Mutating a minibinder against phosphoribosylglycinamide formyltransferase

A tyrosine on a loop of the target, phosphoribosylglycinamide formyltransferase from the Terrabacteria group, lies against the first helix of an 89-residue minibinder. Beside it, the binder's third helix covers a largely hydrophobic patch edged by basic residues.

Target sequence: MTPEETAVLDRLRAVCLALPEVEERESHGEPTWFIRGKRTLAMFSSHHHGKRLGFWCPAPEGVQELRMEQDPDVFYRPPYVGVHGWLGVNLDAGPDWEDVEEIVRDAYLKVAPKTLAARLA

Starting binder: SELEERIEKEIEIMVKAAAEHFGPEMEFSEEELNRLRRVARKEIEEMIKEEEEEGGLTEEKLKQIFVDVFFKLGDVIEEMKEEREEEEQ

Here is the predicted structure of the unmutated complex.
């Protein structure tokens, strides 16, 4: 993994692990974050196997389409999970990390158990 | 039933996508593809039962199940890669 990929991973890791009861484990060769070890919050995407550097996560209804329309160089529909509303985020272009925090928070609120989601409100 | 037919169609789509994404350089045997189908079916059925016990299955929950199972297939594919490497040694 390159120094640039490591720096992106480290920062994304901090964003994800700041959320209640989020755990990291490797899944299919990539760092992946789960809520209570069960619900997938986000998956890191490295350049490995020709993939884009960034991450995939759930998105609220309509947000995938909206974000892709607003900034198609950053936001994309990931393979398979994209048909189920997940958002791909390209971090090669140096995205606004405040925006990434908002995206990950919204992903959390969408998929977390209601009792955990209420802790963020 | 319509749900069972939907699940079986989804499994075929999911397995193909998982093979392409997680194992792009692998040529999967029919046995390996059947293993992926069995895991997907078992995991989907178990997660559906859990949702039915917790307040019922919704369309949104079903989509979440499919996504979670897709990633579990990635773990199985990683196991298959390790198994192939061990057989070569």
């Amino acid at each position: 993994m390159t120094p640039e990929e490591t720096a992106v991973l480290d920062r994304l890791r901090a964003v994800c692990l700041a959320l209640p009861e989020v755990e990291e484990r490797e899944s299919h060769g990539e760092p992946t974050w789960f809520i209570r070890g069960k619900r997938t919050l986000a998956m890191f995407s490295s350049h490995h196997h020709g993939k884009r550097l960034g991450f995939w996560c759930p998105a609220p209804e309509g947000v995938q389409e909206l974000r892709m329309e607003q900034d198609p160089d950053v936001f994309y529909r990931p393979p398979y999970v994209g048909v189920h509303g997940w958002l791909g985020v390209n971090l090669d272009a140096g995205p606004d990390w405040e925006d990434v925090e908002e995206i990950v928070r919204d992903a959390y609120l969408k998929v977390a158990p209601k009792t955990l989601a209420a802790r963020l409100a | 039933s319509e749900l069972e037919e939907r699940i079986e169609k989804e499994i075929e789509i999911m397995v193909k996508a998982a093979a392409e994404h997680f194992g792009p350089e692998m040529e999967f045997s029919e046995e390996e593809l059947n293993r992926l189908r069995r895991v997907a079916r078992k995991e989907i059925e178990e997660m559906i039962k859990e949702e039915e016990e917790e307040g019922g299955l919704t369309e949104e929950k079903l989509k979440q199940i499919f996504v979670d199972v897709f990633f579990k297939l990635g773990d199985v594919i990683e196991e298959m890669k390790e198994e192939r490497e061990e057989e070569e040694q």

All structures and outcomes here are computed predictions, and none has been confirmed by experiment. Each design mutates the parent, meaning the best binder so far, and only a predicted improvement replaces it.

The first design is E10→S. The binder's E10 lies against that tyrosine, target Y80, and hydrogen bonds to it and to target H84. Predicted binding is far weaker than the parent's. Serine keeps only the hydrogen bond to Y80, and is probably too short to cover the ring or reach H84.

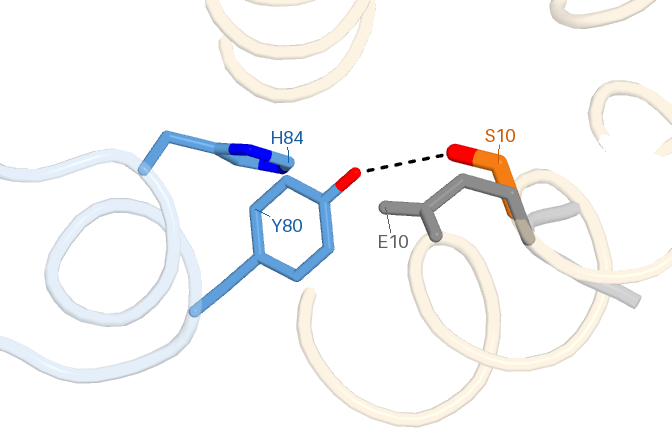
E10→S, with the old side chain in gray, the new one in orange, and target Y80 and H84 in blue. Only one of the repeated predictions is pictured each time, with dashes for its possible hydrogen bonds; the description keeps to bonds found in a majority of the models.

D75→E lengthens an aspartate that hydrogen bonds to target S27 and the backbone of H28. The modeled complex is about as stable as before. Glutamate gives up those bonds but forms a salt bridge with target R25, apparently an even trade.

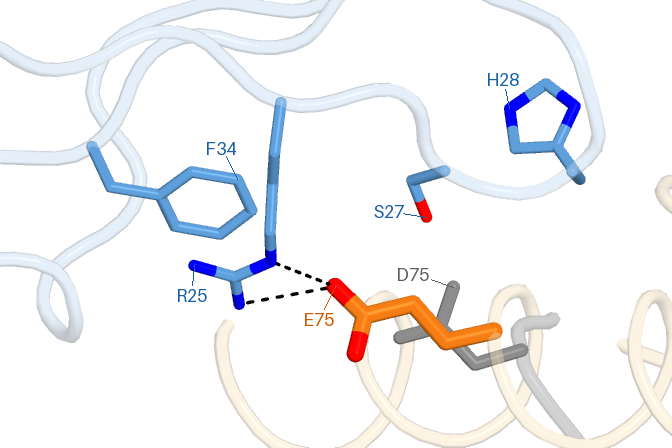
D75→E beside target R25, S27 and H28.

K63→M replaces a lysine resting against target H84. With it introduced, predicted affinity falls. Methionine still touches H84, so the contacts do not explain the loss, though the position may prefer a polar group.

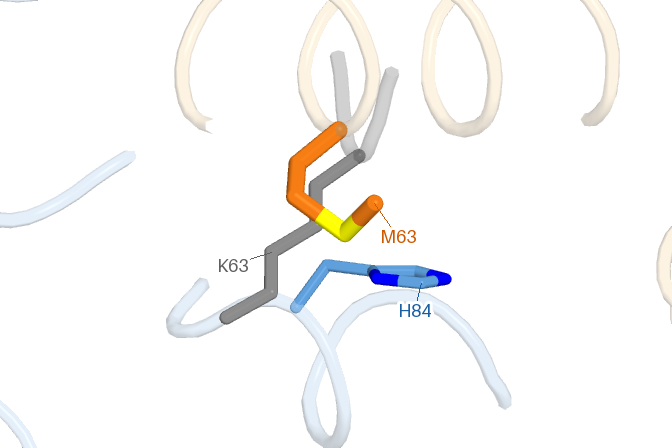
K63→M beside target H84.

H21→Y + K63→H changes the same lysine along with a histidine that touches target W56 and hydrogen bonds to target K51. Predicted binding improves, and this design becomes the parent. Y21 keeps both neighbors, bonds to K51 through backbone and reaches target P79, while H63 adds a hydrogen bond to H84. Either the larger ring or the new bond could be responsible.

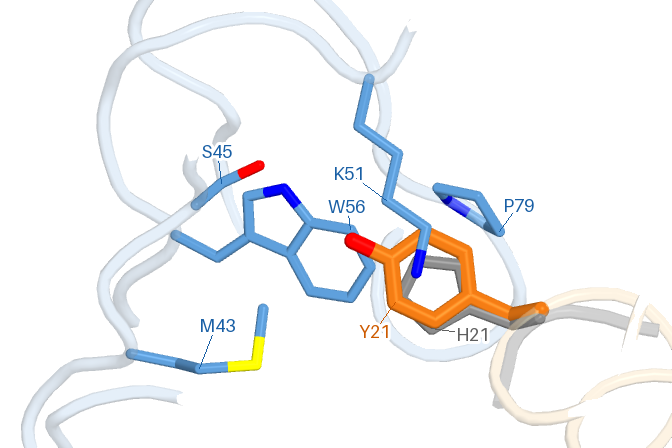
H21→Y among target K51, W56 and P79.

Y21→F + F70→M removes the new tyrosine's hydroxyl and replaces a ring lying on target Y80 and V81. The computed affinity declines from the parent's. F21 gains target H28 and M43 but loses P79, and M70 loses V81. Reduced hydrophobic coverage is a plausible cause, though the mutations cannot be separated.

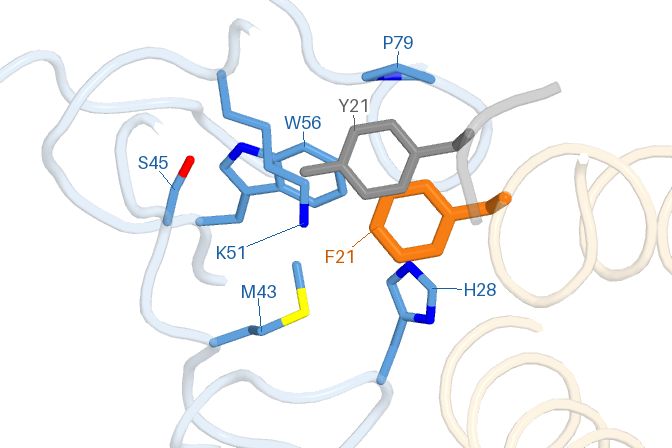
Y21→F among target H28, M43, K51, W56 and P79.

In M14→F + F71→Q, the old methionine touches target Y80, and the old phenylalanine sits among target H28, T40, M43, W56, V81 and W86. Grafting the pair onto the parent greatly loosens its predicted grip. F14 still meets Y80. Q71 hydrogen bonds to T40 and touches target F34 and M43, but leaves the rest. A polar amide may be costly in this hydrophobic patch, although F14 could share the blame.

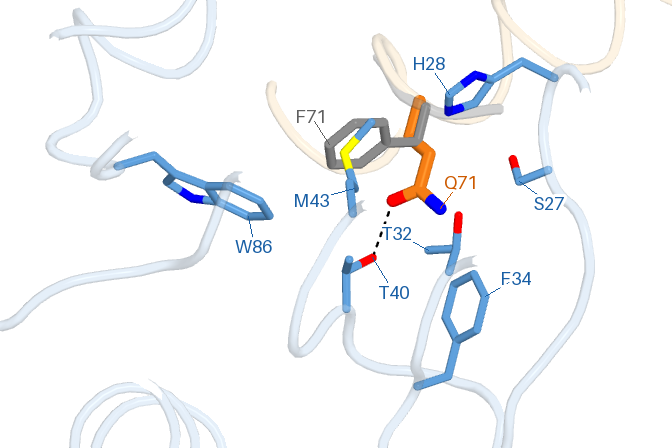
F71→Q among target F34, T40, M43 and W86.

F71→V puts a small branched side chain in that same patch. This variant is predicted to bind more strongly and becomes the parent. Valine touches target F34, T40 and M43, while binder F22 gains M43 and binder Q64 bonds to the T40 backbone. Valine also gives up the tryptophans, so those contacts seem dispensable here. A smaller group that stays nonpolar may let its neighbors settle closer.

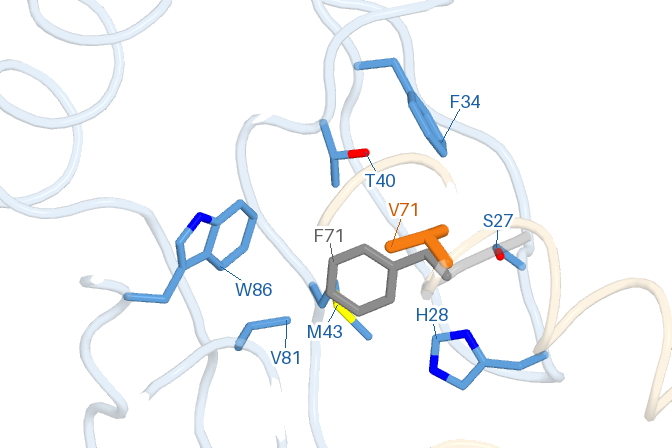
F71→V among target F34, T40, M43 and W86.

G56→P + D68→Q alters a loop glycine with no lasting target contact and an aspartate that hydrogen bonds to the side chain and backbone of target T40. The modeled complex is destabilized. P56 stays off the target. Q68 keeps the T40 bonds and adds target K38 and R39, but binder Q64 loses its hold on target R39, T40 and V111, suggesting that the longer side chain disturbs its neighbor.

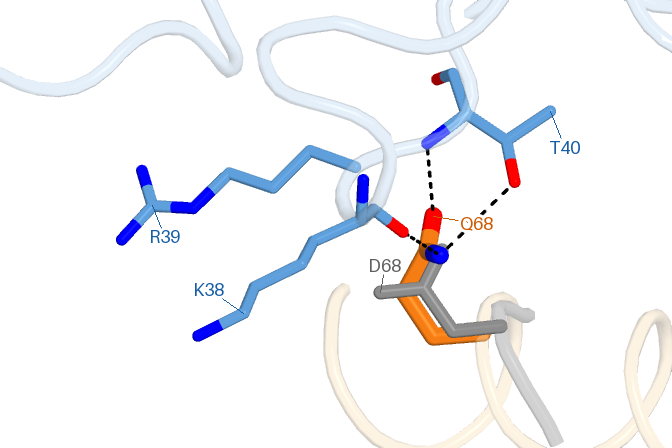
D68→Q beside target K38, R39 and T40.

L33→W + M80→I changes residues on the binder's second and third helices, neither in steady contact with the target. Predicted affinity holds about level. The new side chains do not engage the target either, which probably explains the indifference.

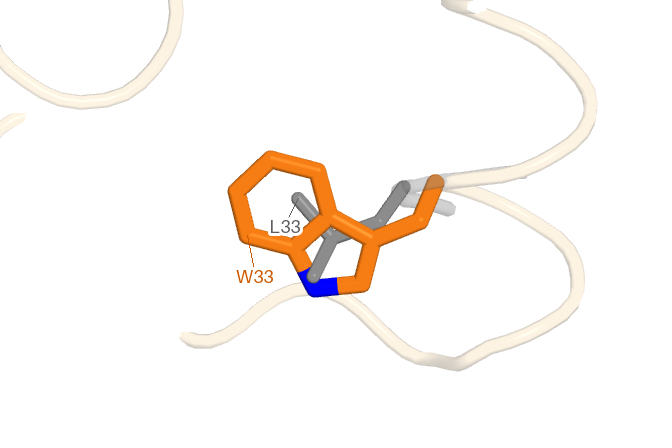
L33→W, with no target residue close enough to draw.

Q64→E + D68→Q changes both binder residues bonded to the target T40 backbone, of which Q64 also touches target R39 and V111. Predicted binding deteriorates sharply. Q68 still holds T40, while E64 leaves R39 and T40 for a hydrogen bond to target W86 and a salt bridge with target K110. These new bonds may not repay the cost of taking a charge out of water.

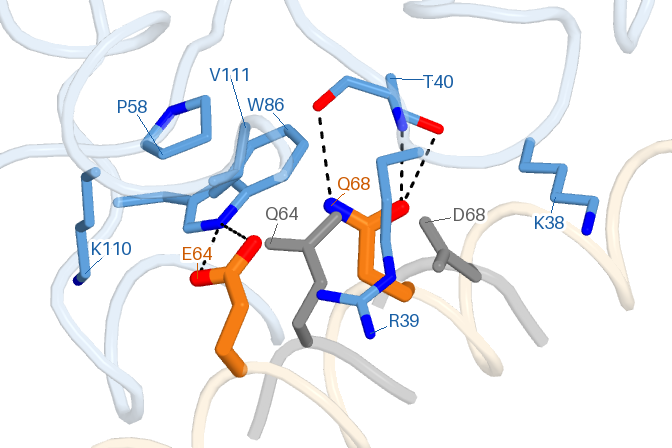
Q64→E + D68→Q among target R39, T40, W86, K110 and V111.

D68→Q alone isolates the change to the aspartate at target T40. The computed affinity is below the parent's. Glutamine again adds target K38 and R39 while binder Q64 loses its contacts. This mutation is therefore unfavorable by itself, and the steeper fall in the previous design suggests that E64 adds a penalty.

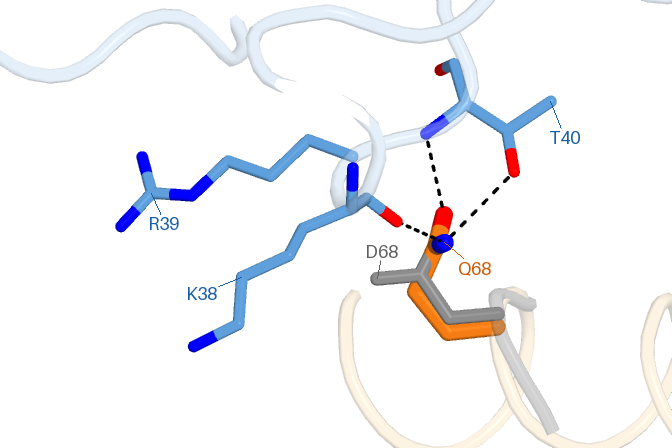
D68→Q alone, with target K38, R39 and T40.

D68→N keeps the size of that aspartate but removes its charge. The predicted grip on the target loosens. Asparagine preserves the bonds to target T40, yet binder Q64 again loses R39 and T40. Since both amides do worse, length cannot be the whole explanation, and the negative charge probably suits the nearby target K38 and R39.

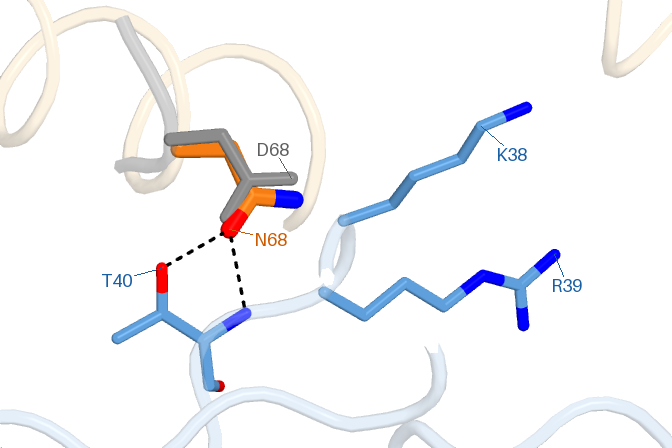
D68→N beside target K38, R39 and T40.

V67→A trims a valine nestled against target V81, H84 and W86. Predicted binding is on par with the parent's. Alanine retains V81 and W86, which seems sufficient. Binder Q64 loses target R39 and T40 here too, so that loss alone is unlikely to explain the results at position 68.

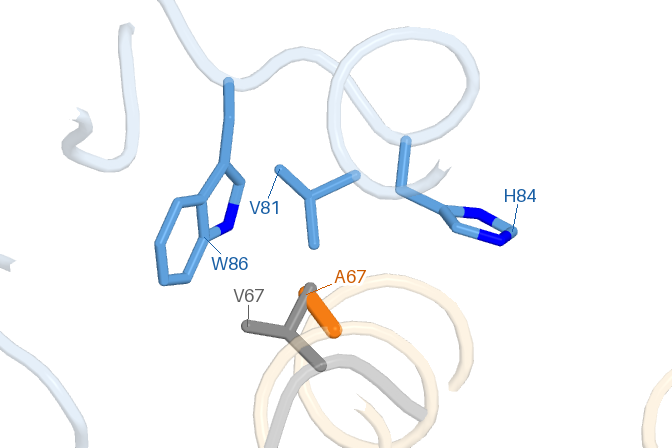
V67→A among target V81, H84 and W86.

V69→T adds a hydroxyl at a third-helix position with no steady target partner. The modeled complex is essentially unaffected. Threonine finds no partner either, and its similar shape probably makes it easy to accommodate.

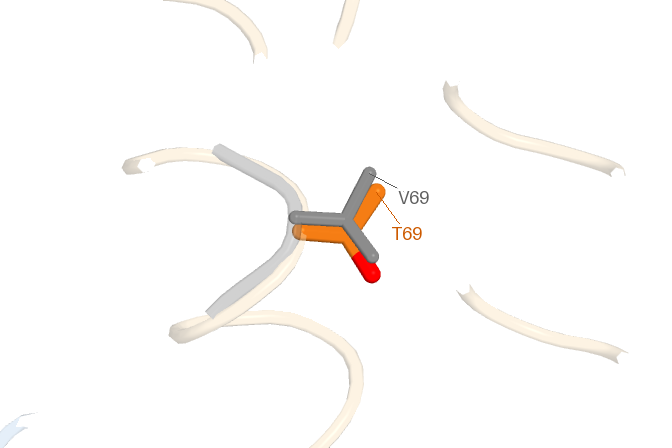
V69→T, with no target residue near enough to show.

Y21→E + H63→I replaces the ring on target K51, W56 and P79 and the histidine bonded to target H84. Predicted affinity drops. E21 retains only W56, I63 touches H84 without a hydrogen bond, and binder F66 loses H84. Both the missing aromatic surface and the missing bond may contribute.

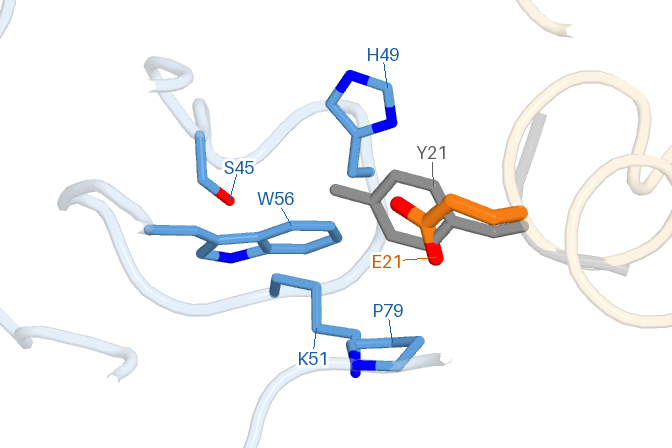
Y21→E among target K51, W56 and P79.

M47→L exchanges a second-helix methionine that has no regular contact with the target. Predicted binding stays much the same. Leucine only grazes target K38, presumably too lightly to matter.

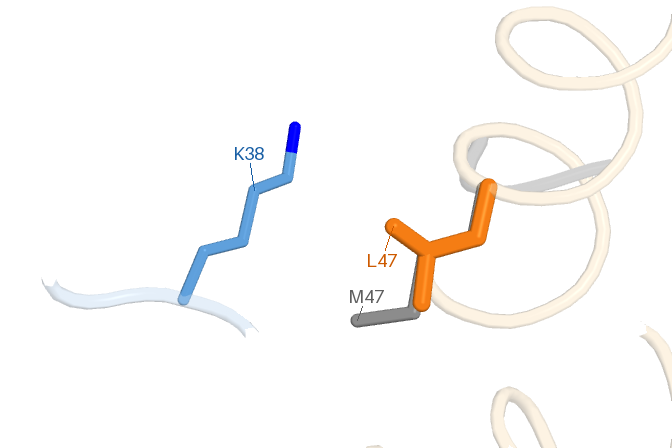
M47→L near target K38.

E50→R + H63→L reverses the charge of a glutamate that brushes target K38 and replaces the histidine bonded to target H84. The computed affinity declines steeply. R50 places a positive charge near K38, L63 scarcely reaches H84, and binder F66 loses H84 as well. Repulsion and a weakened hold on H84 are both plausible causes.

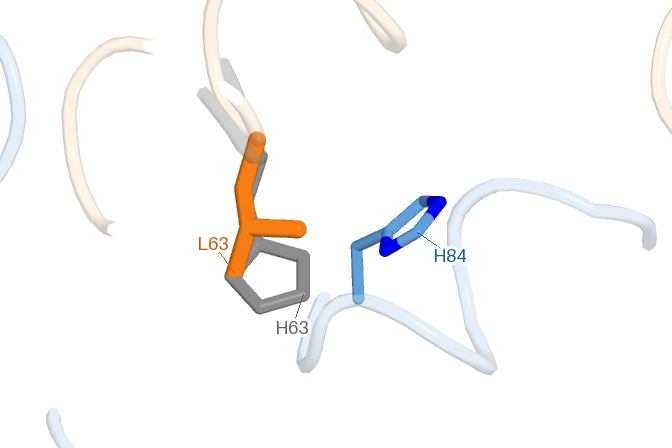
H63→L beside target H84.

The best design overall carries H21→Y + K63→H + F71→V. It is predicted to bind far better than the starting binder, and its interface is modeled with confidence.

Final binder: SELEERIEKEIEIMVKAAAEYFGPEMEFSEEELNRLRRVARKEIEEMIKEEEEEGGLTEEKLHQIFVDVFVKLGDVIEEMKEEREEEEQ

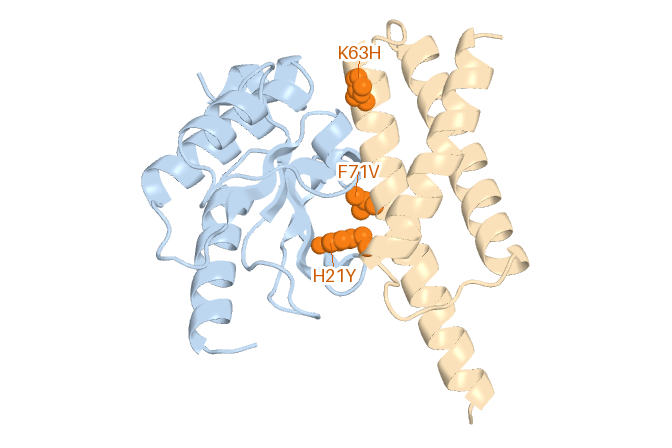
The final complex, with the target in pale blue, the binder in pale orange, and the side chains from H21→Y + K63→H + F71→V as orange spheres.

The predictions favor a binder that surrounds target Y80 with nonpolar side chains, here I13, M14, A17 and F70, and has a glutamate at position 10 long enough to link Y80 to target H84. They favor tyrosine at 21, against target K51, W56 and P79, together with a hydrogen-bonding histidine at 63, although these were gained only as a pair. Position 71 does best with a small hydrophobic residue facing target F34, T40 and M43. Along the target's basic edge, glutamine at 64 and aspartate at 68 are the preferred partners for T40.

Binder position 67 tolerates alanine and 75 tolerates glutamate, while the mutations away from the interface bring no predicted gain. The predictions argue against serine at 10, methionine at 63 and a neutral amide at 68. Less directly, the paired mutations warn against other aliphatic residues at 63, a polar residue at 71, glutamate at 21 or 64, and a positive charge facing target K38.